Shaping a nanobody against translation initiation factor IF-3

The nanobody covered one face of translation initiation factor IF-3 from Actinomycetota, a surface built around a helix and bordered by strands, loops and part of another helix. Charged and nonpolar side chains lay close together there. All structures and outcomes here were computed predictions, untested by experiment.

Target sequence: MCKIMDYGKFKYEQDQKAREARKNQQQTVVKEQKFRPKISDNDYETKKGNVVRFLEKGSKVKVTIMFRGREQSRPELGFRLLERLADDVQEYGVVETRAKQDGRNMTMVLGPVRKGKK

Starting nanobody: EVQLVESGGGVVQPGGSLRLSCAASGFTIGIRSMYWYRQAAGIERELIASINKFGWELYVDSVKGRFTISRDNSENTMYLQMNSLRAEDTGLYYCAADERYTGYPPPNRPEYWGQGTLVTVSS

Predicted structure:
């Protein structure tokens, strides 16, 4: 059975990694990439490229969908965008925090893939 | 040759429960986004819940806390558990699925649809 990892499980895993990182004197970097729920192909590709570059450099990426005005009545547009992005970048990143709607925003967090390319 | 077949609709009293099923054939449900839509008389179909290949669940506000989407990959079947049903939940419930796409923007609506199963909440 494959269940989405909720924030509680993600937090626990992050706490364990943070303890190990402090002992090894490494700092986790979190970058943010913002999207609108309706986005042009060009802008999507540019922002996807940024996400991939951040992940390749070992950063976590907080992806934020910003809803404005009447877009707020269409949360599925953001959900589909985040799902598509997670799929598009799956060689470079894994979802660490699933898509979550909070007010005007929808966010997810991607962490870099440890295996890299083979 | 993708088919989605809904079942489990019926008549229930307010406060009652129903469990809808969506049996899929011609593809594997665990690798695609799956949706439940609802259509009340005179209204366009509206998303009520979805589950994607990562297991993320989305619910619209009107059903949060009352409805639960789930799937059983071994049965290739998606479910909608509906509790605390209200008169306004009456409608035709559709199972739907995305096609795998590489293009943008994302499609405005899912590619594959079932024929729907009727849920009536009345005394």
């Amino acid at each position: 059975m494959c269940k989405i990892m909720d924030y509680g499980k993600f937090k626990y895993e992050q706490d364990q990694k943070a303890r190990e990182a402090r002992k090894n004197q490494q700092q986790t970097v979190v970058k943010e990439q913002k999207f609108r729920p309706k986005i042009s192909d060009n802008d999507y590709e540019t922002k996807k490229g940024n996400v991939v570059r951040f992940l390749e450099k070992g950063s976590k990426v907080k992806v934020t969908i910003m809803f404005r005005g009447r877009e707020q009545s269409r949360p599925e547009l953001g959900f589909r965008l985040l799902e598509r992005l997670a799929d598009d970048v799956q060689e470079y990143g894994v979802v660490e925090t699933r898509a979550k709607q909070d007010g005007r925003n929808m966010t997810m967090v991607l962490g870099p893939v440890r295996k890299g390319k083979k | 040759e993708v088919q989605l077949v809904e079942s489990g609709g019926g008549v229930v009293q307010p406060g009652g429960s129903l469990r809808l099923s969506c049996a899929a054939s011609g593809f594997t449900i665990g690798i695609r986004s799956m949706y439940w839509y609802r259509q009340a008389a005179g209204i366009e179909r509206e998303l009520i819940a979805s589950i994607n290949k990562f297991g993320w669940e989305l619910y619209v506000d009107s059903v949060k806390g009352r409805f639960t989407i789930s799937r059983d990959n071994s049965e290739n079947t998606m479910y909608l558990q509906m509790n605390s049903l209200r008169a306004e939940d009456t409608g035709l419930y559709y199972c739907a699925a995305d096609e795998r796409y590489t293009g943008y923007p994302p499609p405005n609506r899912p590619e594959y649809w079932g024929q729907g199963t009727l849920v009536t909440v009345s005394s």

Numbering runs sequentially along each chain, without an antibody scheme, and residues belong to the binder unless assigned to the target. Each variant was made from, and compared with, the working design, the best obtained up to that point.

Per the model, G55Y+W56L+R100Y probably lowered affinity sharply. In CDR2, W56 had lain against target F79, L82, E83, V95, R98, A99 and M108, while G55 grazed target R98. R100 in CDR3 had no lasting contact. The variant could not be placed reliably on the target. Leucine may have been too small for this largely nonpolar patch, or tyrosine too bulky at position 55, but their effects could not be separated. The starting design was retained.

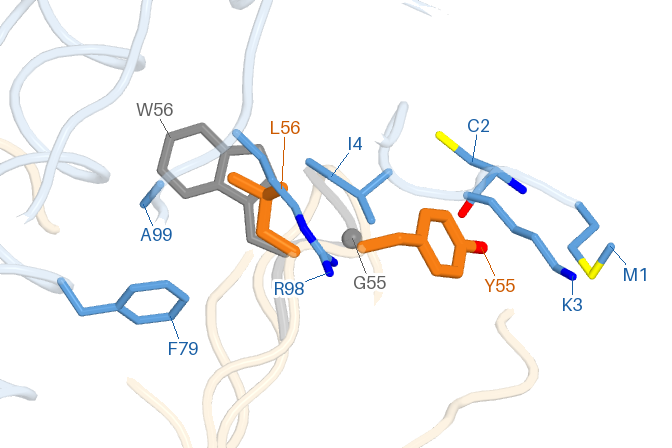
W56L and G55Y overlaid on the earlier pose near target F79, R98 and A99, with old side chains gray, new ones orange and target residues blue. Only one of the repeated predictions is pictured each time, with dashes for its possible hydrogen bonds; some don't hold up in repeat predictions, and the text doesn't count them.

The prediction for S33G+D98G+Y104A was a large setback. S33 in CDR1 had hydrogen-bonded to target E83, and Y104 in CDR3 had rested on target Y44 and R84, whereas D98 had no regular partner. No dependable pose emerged. Trimming these side chains plausibly removed useful contacts, and the glycines may have loosened the loops. The variant was discarded.

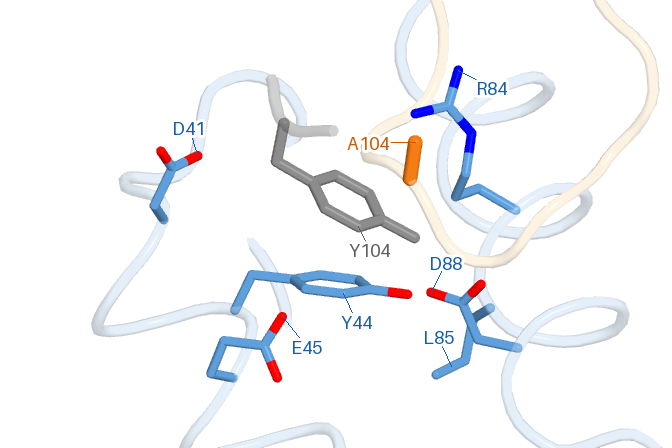
Y104A overlaid on the earlier pose near target D41, Y44 and R84.

With F54Y+G103P, predicted binding was better. In CDR2, F54 had leaned on target A86, whereas Y54 lay against target E83 and D87 and hydrogen-bonded to the latter. Position 103 in CDR3 only brushed target R84 before and after. A hydroxyl suited to the acidic helix surface offered a likely explanation, although proline might also have helped by stiffening its loop. This variant became the working design.

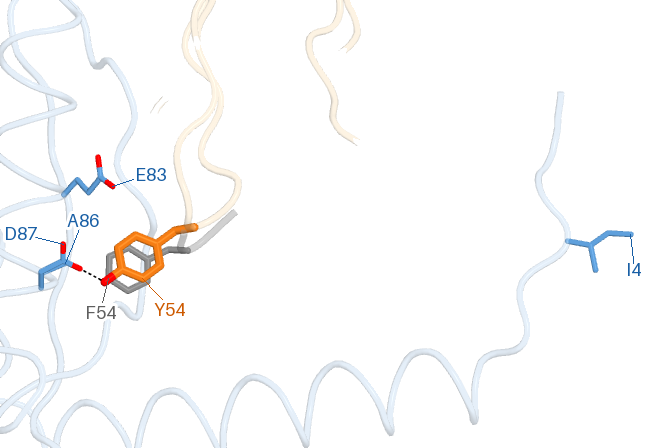
F54Y beside target E83, A86 and D87.

Carrying P106G, the nanobody was predicted to bind far more weakly than the working design. P106 in CDR3 had rested against target R80, but glycine kept no stable contact. The pose shifted, and the salt bridge from D98 to target R80 disappeared. In this setting, proline seemed to support the loop around that arginine, and it was retained.

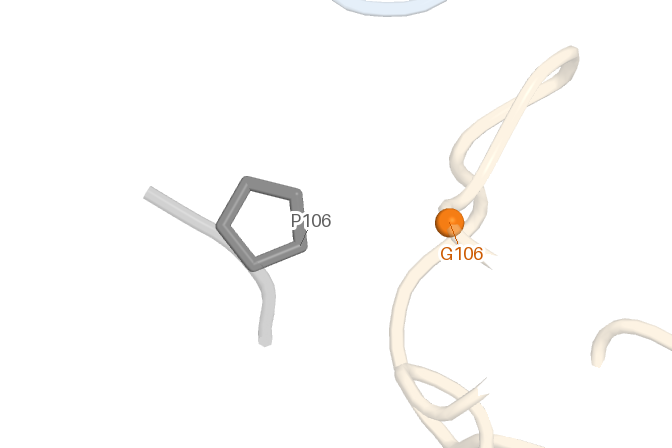
P106G, with the old binder overlaid on the new pose and no target residue near enough to draw.

According to the model, K53N probably reduced affinity greatly. K53 in CDR2 had lain along target E83 and formed a salt bridge with target D87. Asparagine, shorter and uncharged, merely grazed target E83. The acidic surface apparently called for the reach and positive charge of lysine, which stayed.

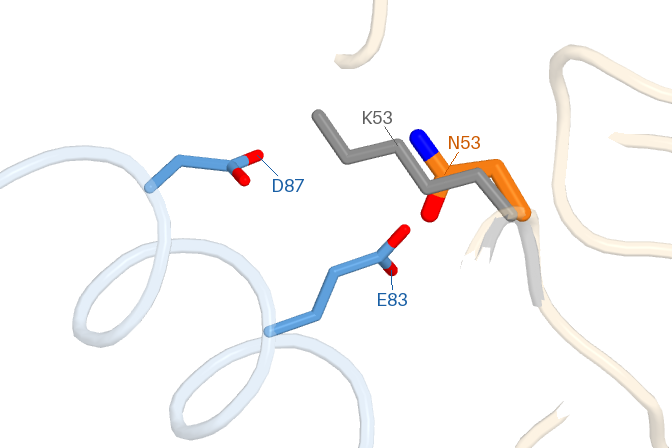
K53N beside target E83 and D87.

For S33I, the computed result was an improvement. Serine's hydrogen bond to target E83 gave way to isoleucine packing against target F79, R80 and E83. Nearby, Y35 gained contact with target E76, and S50 and N52 with target F79, although L58 parted from target E76. The branched hydrocarbon probably fitted well against the aromatic ring and the nonpolar stems of the charged residues. S33I joined the working design.

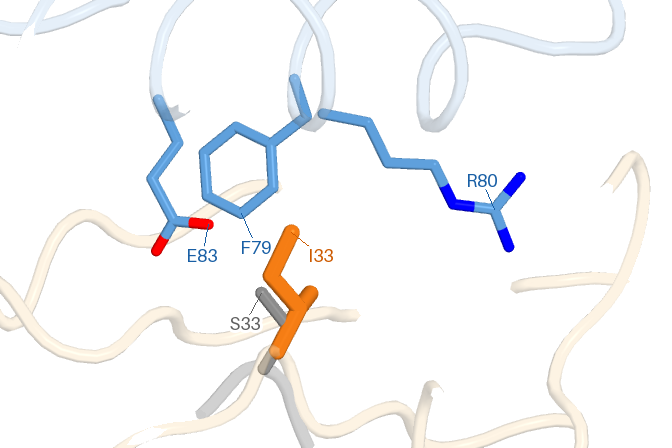
S33I beside target F79, R80 and E83.

When K53Y+Y104N was introduced, expected binding was much poorer. K53 had paired with target D87, and Y104 had by now settled against target D41. The model found no trustworthy arrangement for the complex. Loss of the lysine's charge was a plausible cause, consistent with K53N, but the smaller side chain at position 104 could have contributed. Neither replacement was kept.

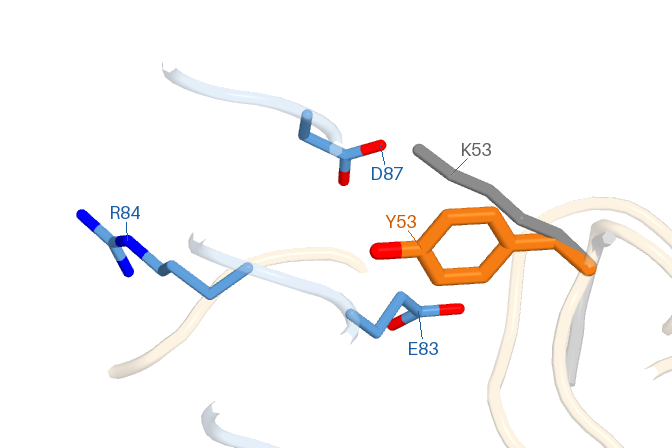
K53Y overlaid on the earlier pose near target E83, R84 and D87.

Bearing Y59L+Y101R, the nanobody was predicted to bind about as well as the working design. Position 59 in CDR2 lost only a glancing contact with target Q101. In CDR3, Y101 had lain against target R80 and R84 and hydrogen-bonded to the former's backbone. R101 formed a salt bridge with target D88, but its contact with target R84 brought like charges together. Meanwhile, Y104 left target D41 and hydrogen-bonded to the backbone of target L81. Gains and losses may have cancelled, and the working design stood.

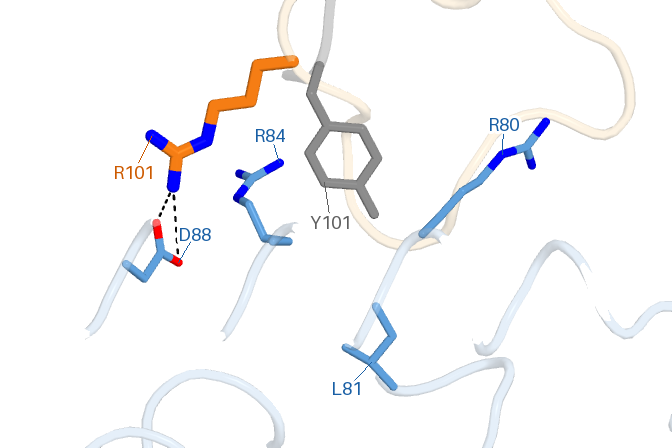
Y101R among target R80, L81, R84 and D88.

The model indicated that Y104R+R109P probably lowered affinity. R104 preserved the contact with target D41 and added a salt bridge to it, while position 109, also in CDR3, lost its faint contacts with target R74 and R80. Backbone hydrogen bonds from P107 to target R80 and from N108 to target R74 also vanished. The new proline may have distorted the loop at a cost the salt bridge could not repay. The variant was set aside.

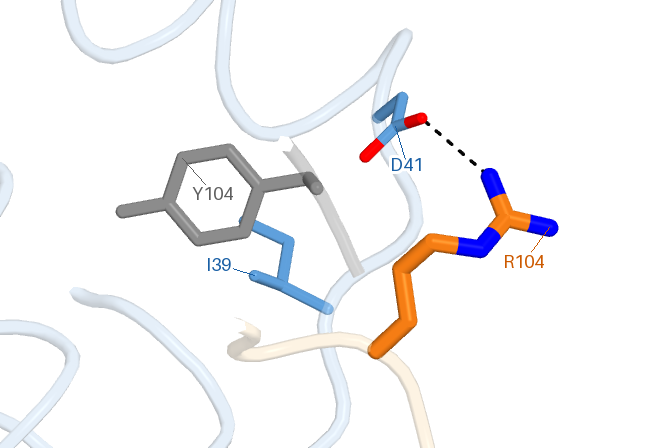
Y104R near target I39 and D41, with the old binder overlaid on the new pose.

W56M amounted to a large predicted setback. Methionine still reached target F79, V95, R98, A99 and M108, but lost tryptophan's contacts with L82, E83 and A86 on the target helix. Y54 picked up target A86 and V95, and L58 replaced Y35 against target E76. A slender, flexible side chain apparently could not span helix and strands as the broad indole ring had, so W56 remained.

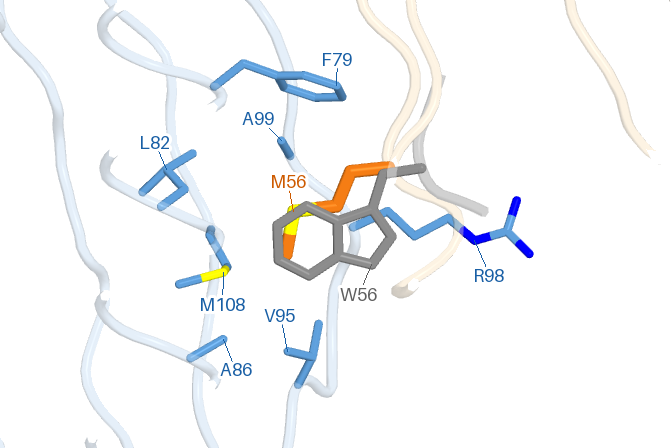
W56M among target F79, L82, A86, V95 and M108.

With S50Y+Y101W in place, modelled binding was poorer. Y50 in CDR2 kept serine's contact with target F79 and added target E76, but I33 and N52 both lost their hold on target F79. W101 retained neither tyrosine's packing against target R80 and R84 nor its hydrogen bond. L58 gained contact with target E76, and Y104 with target I39. The larger rings may have disturbed an already close fit, and neither was adopted.

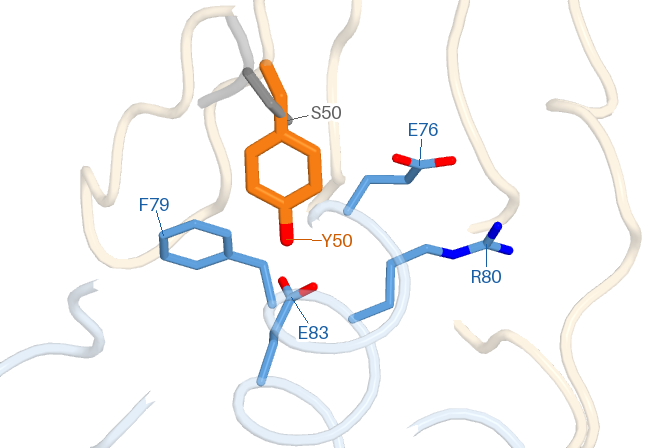
S50Y beside target E76, F79, R80 and E83.

Carrying I33Q, the nanobody was predicted to be a weaker binder than the working design. Isoleucine had touched target F79, R80 and E83, whereas glutamine touched only target F79. New contacts from L58 to target E76 and from Y104 to target I39, including a hydrogen bond to the latter's backbone, did not appear to compensate. A flexible polar side chain probably filled this space less well, and I33 was kept.

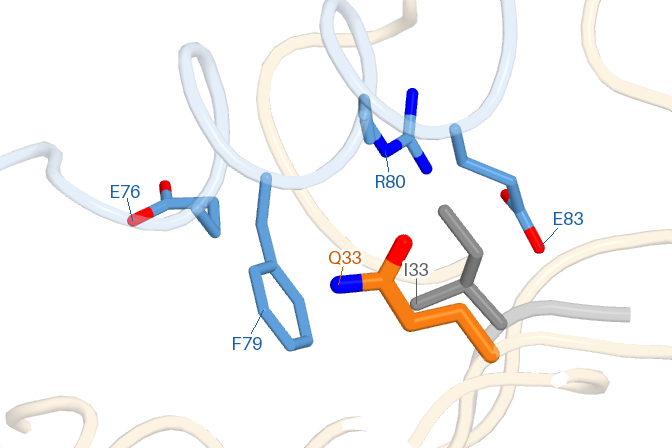
I33Q beside target E76, F79, R80 and E83.

Per the model, Y104P+P106G+N108D probably raised affinity. In CDR3, P104 rested on target Y44 and R84, where tyrosine had contacted target D41. D108 turned asparagine's hydrogen bond with target K38 into a salt bridge and preserved its backbone hydrogen bond to target R74. P105 also came against target K38, and G106 brushed target R80. Although P106G alone had fared badly earlier, P106 had since lost steady contact with the target, perhaps making it easier to replace. Charge pairing and a reshaped loop could explain the gain, but no replacement could be credited individually. All three entered the working design.

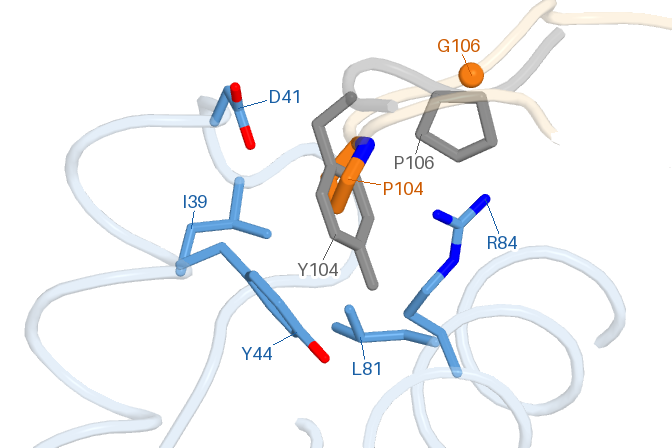
Y104P and P106G near target D41, Y44 and R84.

The computed outcome for I33S+P104T was a setback. S33 regained its hydrogen bond to target E83 but surrendered isoleucine's packing, and T104 did not maintain proline's contacts with target Y44 and R84. S50 also left target F79, while N52 and the K53 backbone lost hydrogen bonds to target E83. Small polar side chains seemed poor substitutes for the nonpolar ones, though the share of each was unclear. The working design was unchanged.

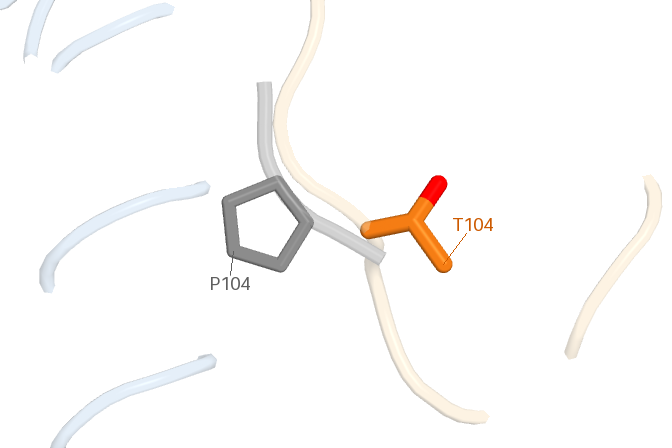
P104T, with the old binder overlaid on the new pose and no target residue close enough to show.

When K53Y+Y54L+R109V was made, expected binding was far poorer. K53 and Y54 had both engaged target E83 and D87, while R109 only skimmed target R74. The variant had no reliable pose. Removing both the charge and the hydroxyl directed at target D87 was a reasonable explanation, although an effect of valine could not be excluded. The variant was dropped.

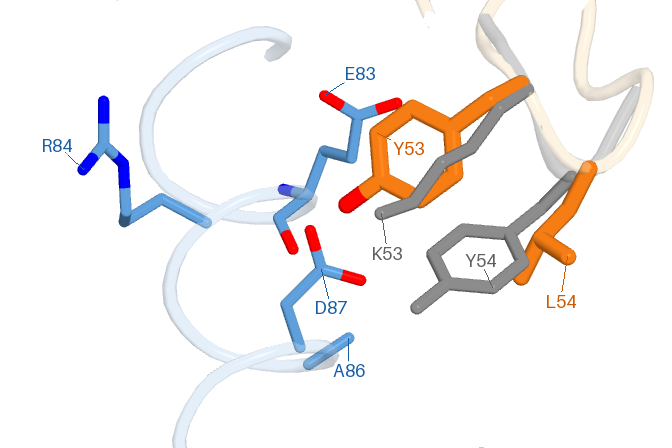
Y54L and K53Y overlaid on the earlier pose near target E83, A86 and D87.

Bearing G55Q+W56I+D98H, the nanobody was predicted to bind much more weakly than the working design. The G55 backbone had hydrogen-bonded to target R98, W56 had covered the nonpolar patch, and binder D98 had formed a salt bridge with target R80. The complex could not be modelled with confidence. Loss of the indole echoed W56M, but crowding at position 55 or loss of the negative charge might also have mattered. None was carried forward.

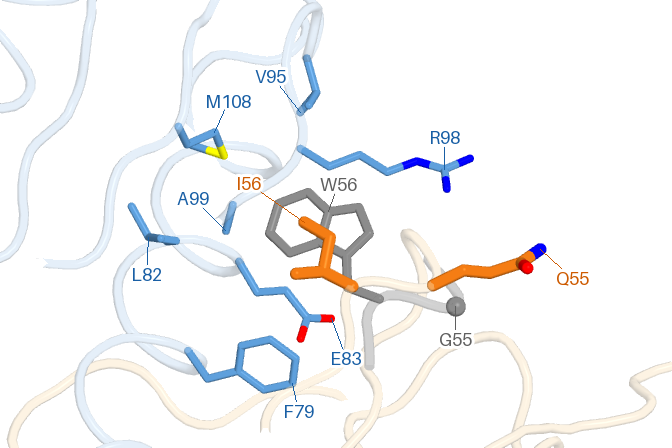
W56I and G55Q near target F79, L82, V95, R98 and M108.

The best design overall was S33I+F54Y+G103P+Y104P+P106G+N108D, which had a confidently modelled interface and was predicted to bind far better than the starting nanobody.

Final sequence: EVQLVESGGGVVQPGGSLRLSCAASGFTIGIRIMYWYRQAAGIERELIASINKYGWELYVDSVKGRFTISRDNSENTMYLQMNSLRAEDTGLYYCAADERYTPPPGPDRPEYWGQGTLVTVSS

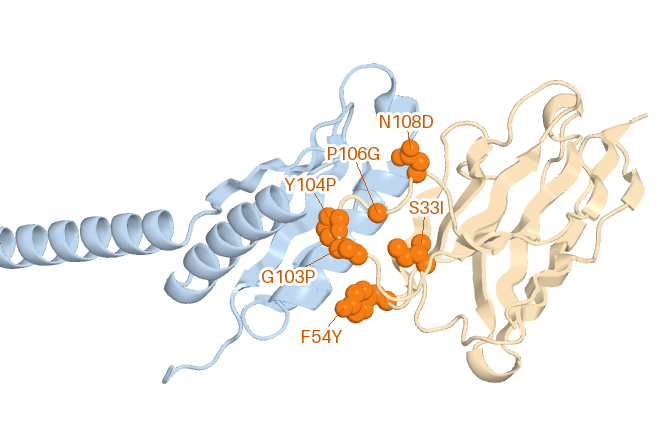
The whole final complex, with the target pale blue, the binder pale orange and side chains that differ from the start shown as orange spheres.

Taken together, the predictions favored a nonpolar center surrounded by matched charges. At the center, they favored a broad tryptophan at position 56 between the target's helix and strands, and a branched isoleucine at position 33 against target F79, R80 and E83. The acidic pair of target E83 and D87 was best met by positive K53 and hydrogen-bonding Y54. In CDR3, the preferred arrangement set acidic D98 and D108 against target R80 and K38, respectively, and compact P104 against target Y44 and R84, although these positions, like 54, were changed only in combinations. The predictions argued most directly against shrinking W56, neutralizing K53 or making position 33 polar, and more tentatively against adding bulk at positions 50 and 55 or disturbing CDR3's hold on target R74 and R80.